Q: The target is the molybdopterin synthase sulfur carrier subunit from a Verrucomicrobiota bacterium.

Target sequence: MTVRAEFYSRLKEIVGASTLEIALPDKATVSDLIQQLLSEYPKLRDFQNSMLFGIGVEFVEKKHTLRDGNVIAIMPPVQGG

Starting antibody Fv, numbered sequentially along each chain: VH: EVQLQQSGPELVQPGASVKISCKTSGYPFIELAIHWVKQSHGKSLEWIGGIIIILDRISYKQSFKDKATLTVDKSSSTAYMELNSLTSEDSAVYYCATRPFRYWGQGTLVTVSA VL: DILLTQSPAILSVSPGERVSFSCRASQSVGLDLHWFQQRINGSPRLLIEYADELRSGIPSRFSGSGSGTDFTLTINSVESEDIADYYCQQTDQLPFTFGSGTKLEIK

The predicted pose of the binder on its target:
């Protein structure tokens, strides 16, 4: 399956693009996506425990199962209230 | 721990509009997605829609697309849902929820008089 | 929309008995199935996330299992405070949907 990752703020600079198309095994989770991204973009490790993930109008956790055609927003944490 | 405080009950006439508030505290508002849920008496829960605040993205269940309008006020950390053109079928308890459904408001009873 | 079918509509058990609630999805939702308790006059309370993850503060007598289309909530020794309606919810796809609920009664 293929998902589109959207990168925000400093994560966009690390990756060098605002979006990437990423191929994953069927039934892959957000955790699987992150591991694949870390292998290609090691500087993302500084954020691996603090990144926020959004699909549609919800935040999702690393256990969330991805589907073909999903668009996932990947964001660093935002400080303040 | 996120706290959600909803506005009080509403008794309204058919054809009117209501605007329900959901004030949040205990967590950065911009990092929330706020969802709204309808529960008619004796019936199950029905997702109305949600807004993911940092992305300014809103989605509605199709049946509520012309009924509900979701907005937020970042300065007051408050989410709103407006229901228009009320009928007796809109009489229900309405909830806000977040993270994404770990924390719920206390509910707002809307009663549309016949 | 994904239909969640809960069965039975009513469970009537004695205190201390084991009880199981069924939720069946009209198509696979992976592990994105969650369980809620709602007591009379209360807001829904999240019990189980992602099929089997017990929410912090929920008693260990609650557990969840399943994946794909068939899911189960279990209370291994029912207590009187467990009298409530129980709902499953999927968050795999928009619109998010809830099951019709199962009412737990204590004999």
């Amino acid at each position: 399956m293929t998902v589109r990752a959207e990168f925000y703020s400093r994560l966009k600079e690390i990756v060098g693009a605002s979006t990437l198309e990423i191929a994953l095994p069927d039934k892959a989770t957000v955790s699987d996506l992150i591991q694949q991204l870390l292998s290609e973009y090691p500087k993302l490790r500084d954020f691996q425990n603090s990144m926020l993930f959004g699909i549609g109008v919800e935040f999702v956790e690393k256990k969330h199962t991805l589907r073909d055609g999903n668009v996932i927003a990947i964001m660093p944490p935002v400080q303040g209230g | 721990e996120v706290q959600l405080q909803q506005s009080g009950p509403e008794l309204v006439q058919p054809g009117a509009s209501v605007k329900i508030s959901c004030k949040t505290s205990g967590y950065p508002f911009i990092e929330l997605a706020i969802h709204w849920v309808k529960q008619s008496h004796g019936k199950s829960l029905e997702w109305i829609g949600g807004i993911i605040i940092i992305l300014d993205r809103i989605s509605y269940k199709q049946s509520f697309k012309d009924k509900a309008t979701l907005t937020v006020d970042k300065s007051s950390s408050t989410a709103y849902m407006e229901l228009n053109s009320l009928t007796s079928e809109d009489s229900a308890v309405y909830y806000c929820a977040t993270r994404p459904f770990r924390y719920w408001g206390q509910g707002t009873l809307v009663t549309v008089s016949a | 929309d994904i239909l969640l079918t809960q069965s039975p509509a009513i469970l009537s058990v004695s205190p201390g008995e084991r009880v199981s609630f069924s939720c069946r999805a009209s198509q696979s939702v992976g592990l994105d199935l969650h369980w809620f308790q709602q007591r009379i006059n209360g807001s829904p309370r999240l019990l189980i996330e992602y099929a089997d993850e017990l929410r912090s503060g929920i008693p260990s007598r609650f557990s969840g299992s399943g994946s794909g289309t068939d899911f189960t909530l279990t209370i291994n020794s029912v207590e009187s405070e467990d009298i409530a309606d129980y709902y499953c919810q999927q968050t795999d796809q928009l619109p998010f949907t809830f099951g019709s609920g199962t009412k737990l009664e204590i004999k």

A: All structures and binding effects here are computed by a model, not measured.

Q: The first step changes heavy-chain phenylalanine 29 to methionine and arginine 57 to tyrosine. What happens?

A: Computed binding goes down sharply, and the complex cannot be placed reliably. Phe29 has no steady target contact, but Arg57 forms a salt bridge with target Glu6 and a hydrogen bond with Tyr8. Losing that charge is a plausible cause, though Phe29 may also support its own loop.

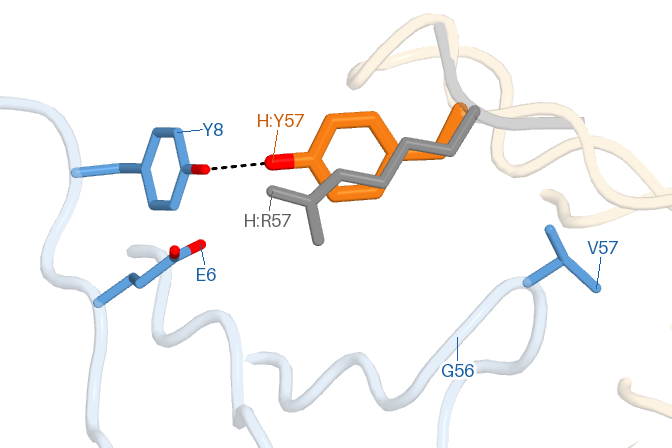
Heavy-chain arginine 57 to tyrosine, with the old side chain gray, the new one orange, and target Glu6, Tyr8, Gly56 and Val57 blue. Throughout, dashed lines are the polar contacts of just the one model drawn; the text counts only contacts that most of the models share.

Q: What about heavy-chain leucine 32 to isoleucine and glycine 50 to glutamate?

A: The pair is predicted to impair binding severely, leaving the pose uncertain. Leu32 only grazes target Phe59, and Gly50 target Val57. Glutamate may crowd a space that glycine leaves open, while bringing negative charge near target Glu58.

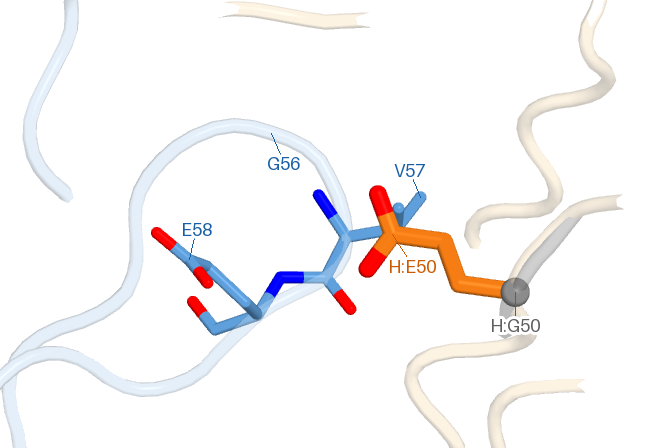
Heavy-chain glycine 50 to glutamate, overlaid on the baseline pose near target Gly56, Val57 and Glu58.

Q: And light-chain leucine 94 to serine?

A: Computed binding hardly moves, so the baseline stays. Leucine rests against target Val57, whereas serine makes no lasting contact. That hydrophobic touch appears dispensable.

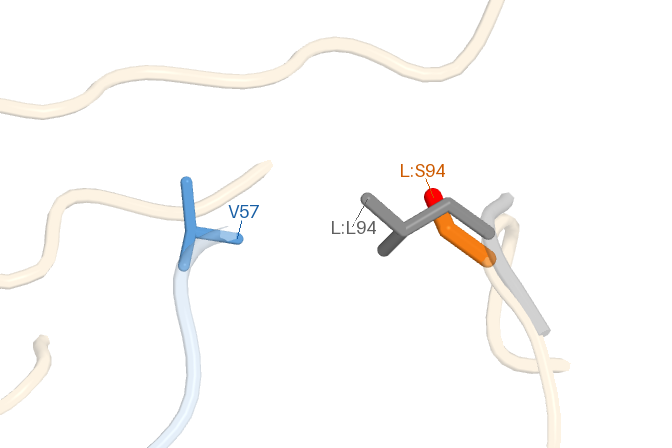
Light-chain leucine 94 to serine beside target Val57.

Q: Next come heavy-chain isoleucine 51 to proline and leucine 55 to arginine, with light-chain tyrosine 50 to methionine.

A: Computed binding goes down steeply, with no dependable pose. In the baseline, Leu55 lies on target Tyr8, Ala73 and Met75, a largely nonpolar patch that probably suits arginine poorly. Proline could also distort the backbone, and Tyr50's packing against target Glu61 is at stake, so the cause is unresolved.

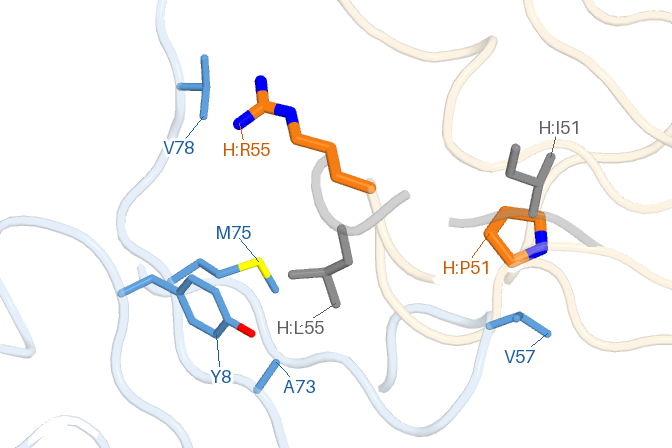
Heavy-chain leucine 55 to arginine and isoleucine 51 to proline, overlaid on the baseline pose near target Tyr8, Val57, Ala73, Met75 and Val78.

Q: What does heavy-chain proline 100 to glutamine do?

A: It is predicted to improve binding greatly, and this design becomes the baseline. Proline barely reaches target Glu58. Glutamine packs against it, hydrogen-bonds to it through its own backbone, and also bonds to the backbone of target Phe59. Proline has no backbone NH to donate, so freeing that group may explain the gain, which comes despite a few lost contacts elsewhere.

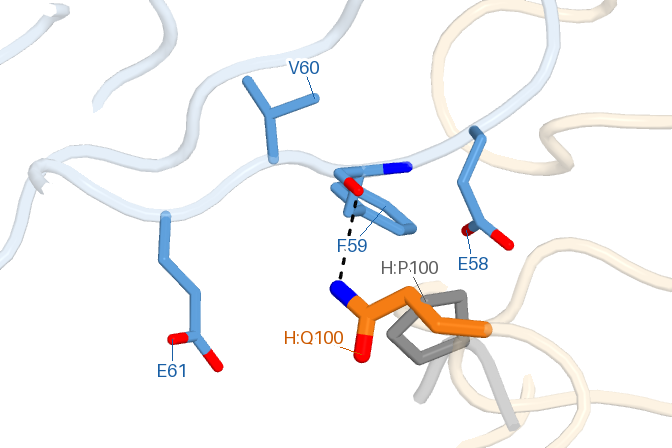
Heavy-chain proline 100 to glutamine beside target Glu58, Phe59, Val60 and Glu61.

Q: How about heavy-chain isoleucine 54 to leucine, arginine 99 to asparagine and arginine 102 to isoleucine?

A: Together they are predicted to impair binding heavily. Leu54 keeps target Met75 and Val78 but loses Phe59, which Asn99 now touches. Ile102 gives up the salt bridge to target Glu61. Removing two positive charges near an acidic loop may be the problem.

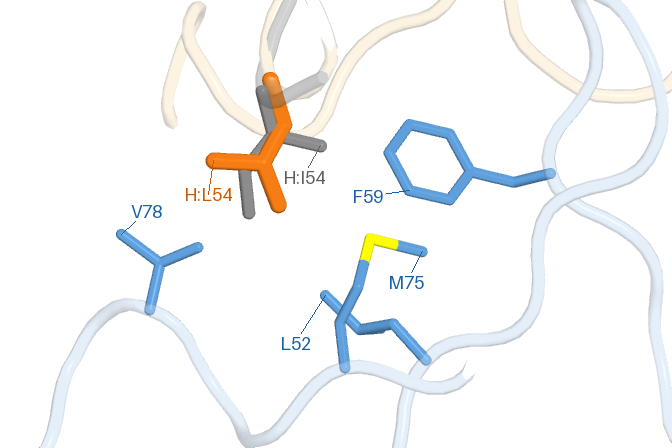
Heavy-chain isoleucine 54 to leucine among target Leu52, Phe59, Met75 and Val78.

Q: And heavy-chain leucine 55 to tyrosine with arginine 102 to lysine?

A: Computed binding goes far down. Tyrosine covers the same target residues as leucine, Tyr8, Ala73 and Met75, but lysine scarcely reaches target Glu61. Positive charge alone may not replace arginine's reach and broad bonding group, although tyrosine's bulk could also contribute.

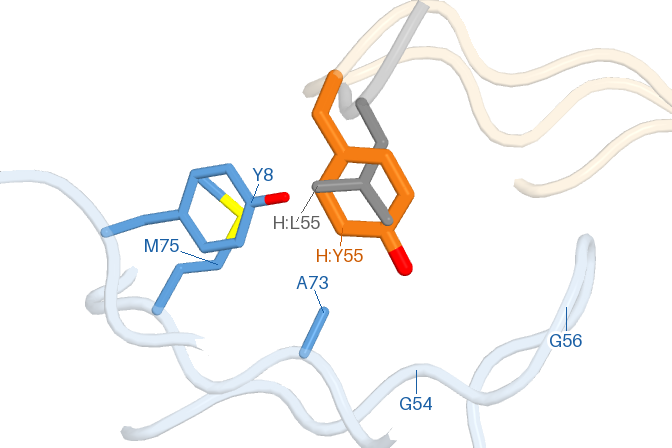
Heavy-chain leucine 55 to tyrosine near target Tyr8, Gly54, Gly56, Ala73 and Met75.

Q: What follows from heavy-chain isoleucine 52 to methionine and light-chain leucine 31 to asparagine?

A: Computed binding goes up, and both mutations join the baseline. Met52 lies against target Val57, Glu58 and Phe59, as isoleucine does, while Asn31 just brushes target Thr65. Heavy-chain Arg57 regains its hydrogen bond to target Tyr8. These small shifts do not show which mutation helps.

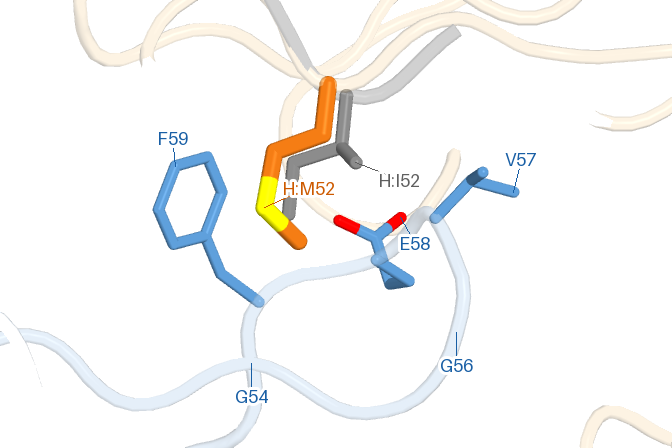
Heavy-chain isoleucine 52 to methionine near target Gly54, Gly56, Val57, Glu58 and Phe59.

Q: Now take heavy-chain arginine 99 to glutamine, with light-chain threonine 91 to methionine and glutamine 93 to glutamate.

A: Predicted binding is about level, and none is kept. Gln99 newly touches target Phe59 and Met91 target Glu58, while Glu93 finds no partner. Packing lost elsewhere on target Val57 and Glu58 may offset the additions.

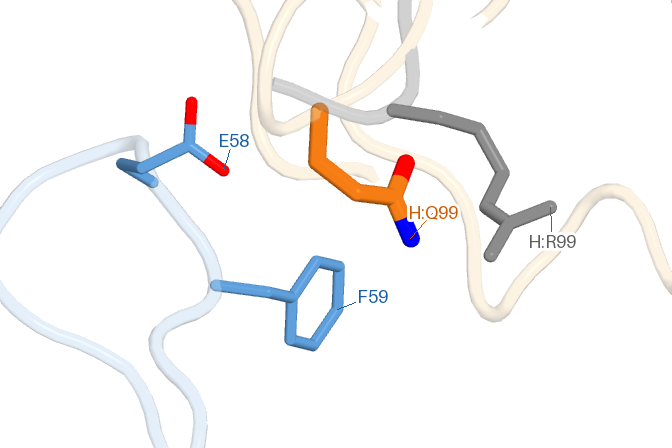
Heavy-chain arginine 99 to glutamine beside target Glu58 and Phe59.

Q: What if heavy-chain arginine 99 to glutamine accompanies light-chain aspartate 32 to asparagine and leucine 94 to glutamate?

A: This combination is predicted to improve binding and becomes the baseline. Gln99 again meets target Phe59. Asp32 barely touches target His64, but Asn32 packs against it and hydrogen-bonds to both His64 and the Thr65 backbone. Glu94 trades packing on target Val57 for a bond to its backbone. The added hydrogen bonds may explain the gain, though no mutation is isolated.

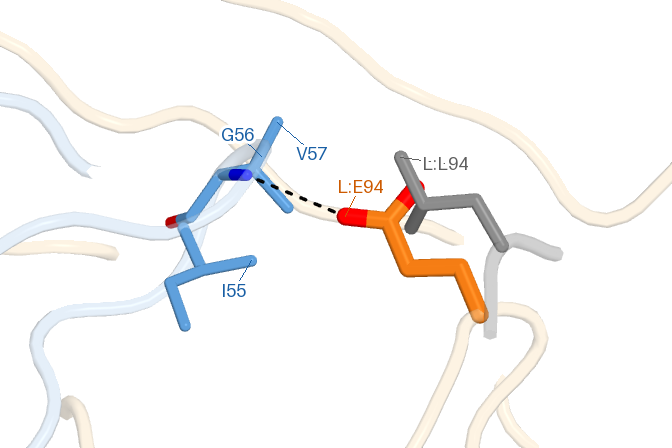
Light-chain leucine 94 to glutamate near target Ile55, Gly56 and Val57.

Q: And light-chain glutamine 93 to glutamate alone?

A: Computed binding is essentially unchanged, so it is not kept. A faint contact with target Arg67 becomes a salt bridge, perhaps adding little because light-chain Asp92 already pairs with that arginine.

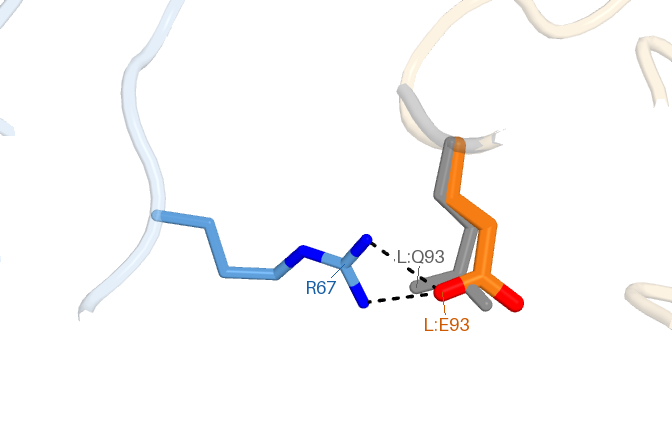
Light-chain glutamine 93 to glutamate beside target Arg67.

Q: What about heavy-chain histidine 35 to isoleucine, plus light-chain tyrosine 50 to histidine and aspartate 92 to leucine?

A: They are predicted to impair binding. Ile35 loses the hydrogen bond to target Glu58. His50 still touches target Glu61 and Lys63, but loses His64 and the bond to Glu61's backbone. Leu92 replaces the salt bridge to target Arg67 with simple packing. Any of these losses could contribute.

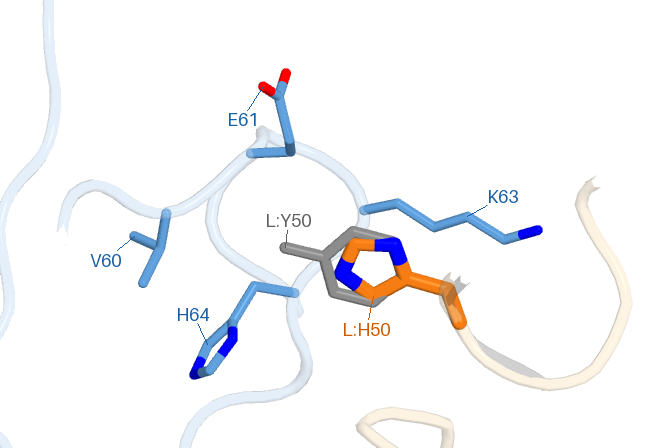
Light-chain tyrosine 50 to histidine near target Val60, Glu61, Lys63 and His64.

Q: How does heavy-chain glutamine 100 to arginine fare, with light-chain threonine 91 to methionine and glutamine 93 to glutamate?

A: Predicted binding holds steady, as does the baseline. Arg100 keeps the bonds to target Glu58 and Phe59 and adds a salt bridge to Glu61, which heavy-chain Arg102 already serves. Met91 touches target Glu58, and Glu93 has no steady partner.

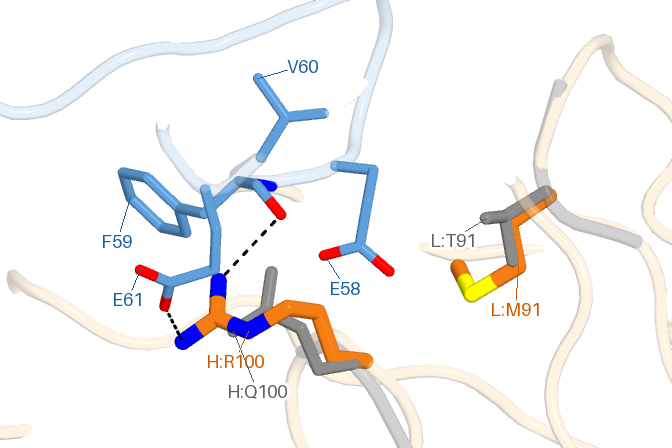
Heavy-chain glutamine 100 to arginine and light-chain threonine 91 to methionine near target Glu58, Phe59, Val60 and Glu61.

Q: Next are heavy-chain leucine 32 to phenylalanine, and light-chain asparagine 31 to glycine and asparagine 32 to aspartate.

A: Computed binding goes down. Phe32, like leucine, only skims target Phe59. In this baseline, Asn31 bonds to target Thr65 and to the backbone at Lys63 and Thr65, whereas glycine manages only a bond to Thr65 through its own backbone. Asp32 loses the hydrogen bond to target His64. This thinner network may be responsible, or the larger phenylalanine may disturb its loop.

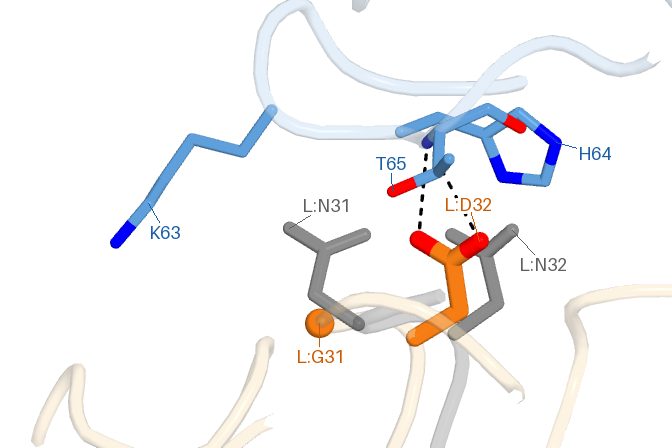
Light-chain asparagine 32 to aspartate and asparagine 31 to glycine beside target Lys63, His64 and Thr65.

Q: And heavy-chain isoleucine 54 to leucine with light-chain glutamine 93 to tyrosine?

A: There is little change in computed binding, and neither is kept. Leu54 stays on target Val78 and exchanges Phe59 for Met75, while Tyr93 makes no steady contact. Leucine's acceptability here suggests that its earlier setback comes from the accompanying arginine replacements.

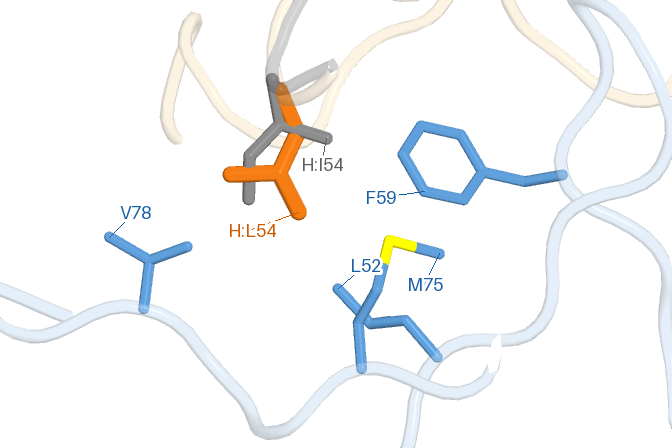
Heavy-chain isoleucine 54 to leucine near target Leu52, Phe59, Met75 and Val78.

Q: What about heavy-chain methionine 52 to leucine, with light-chain asparagine 31 to leucine and aspartate 92 to threonine?

A: Predicted binding stays about the same, leaving the baseline in place. Leu52 retains target Val57 and Phe59 but not Glu58. The salt bridge to target Arg67 goes, as do Asn31's side-chain bonds and light-chain Asn32's bond to target His64, so these seem replaceable. New packing on target Val57 and a bond from light-chain Gln27 to Arg67 may compensate.

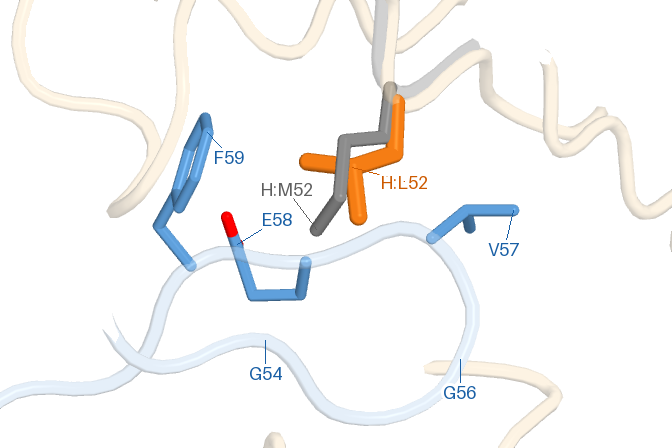
Heavy-chain methionine 52 to leucine near target Gly54, Gly56, Val57, Glu58 and Phe59.

Q: And heavy-chain isoleucine 51 to threonine, isoleucine 58 to valine and glutamine 100 to alanine?

A: Computed binding barely shifts, and the baseline stands. Positions 51 and 58 only graze target Val57, before and after. Ala100 loses the contacts with target Phe59 and Glu61 but keeps its backbone bond to Glu58. Glutamine, arginine and alanine all make that bond, supporting the idea that replacing proline matters more than the side chain installed.

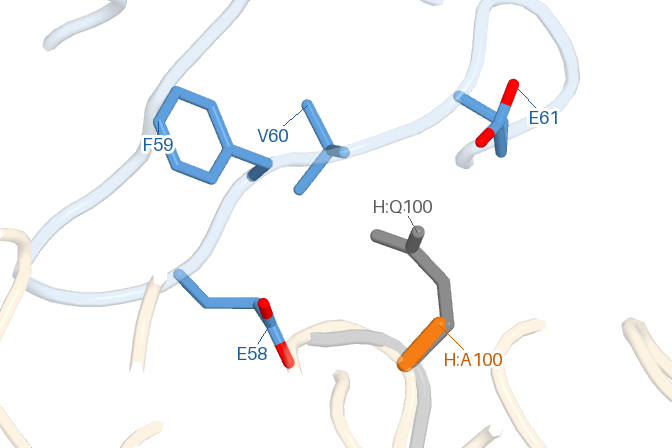
Heavy-chain glutamine 100 to alanine beside target Glu58, Phe59, Val60 and Glu61.

Q: Which design is best overall?

A: The baseline from step ten, predicted to bind far better than the start, with a confidently modelled interface. It carries heavy-chain Met52, Gln99 and Gln100, and light-chain Asn31, Asn32 and Glu94.

Its sequence is: VH: EVQLQQSGPELVQPGASVKISCKTSGYPFIELAIHWVKQSHGKSLEWIGGIMIILDRISYKQSFKDKATLTVDKSSSTAYMELNSLTSEDSAVYYCATQQFRYWGQGTLVTVSA VL: DILLTQSPAILSVSPGERVSFSCRASQSVGNNLHWFQQRINGSPRLLIEYADELRSGIPSRFSGSGSGTDFTLTINSVESEDIADYYCQQTDQEPFTFGSGTKLEIK

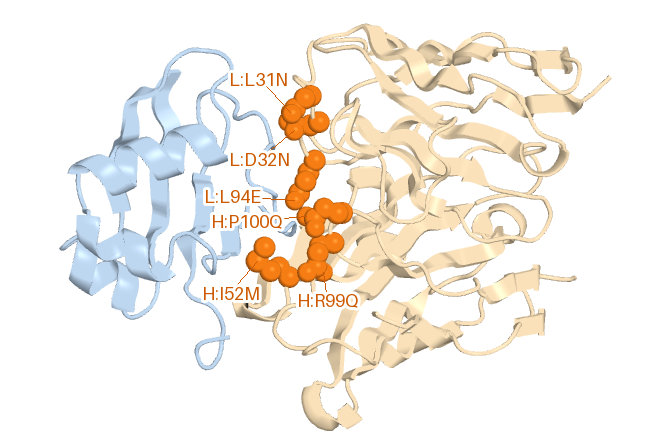
The final complex, with the target pale blue, the binder pale orange, and side chains that differ from the start as orange spheres.

Q: What does this target want from a binder?

A: Most clearly, the predictions favor a free backbone NH at heavy-chain position 100, facing target Glu58. Evidence from combined mutations also favors heavy-chain Arg57 for target Glu6, Arg102 for Glu61 and His35 for Glu58. Medium-sized hydrophobic residues at heavy-chain 52, 54 and 55 suit the target surface formed by Tyr8, Val57, Phe59, Met75 and Val78.

On the light chain, they favor Tyr50 and hydrogen-bonding asparagines at 31 and 32 along target Glu61 to Thr65, with some room for substitution. Positions 93 and 94 are tolerant, and extra salt bridges to already paired residues bring no evident gain.

They disfavor proline at heavy-chain 100 and, less certainly, replacing heavy-chain Arg57 or Arg102, or introducing glutamate at heavy-chain 50, proline at 51, or arginine or tyrosine at 55.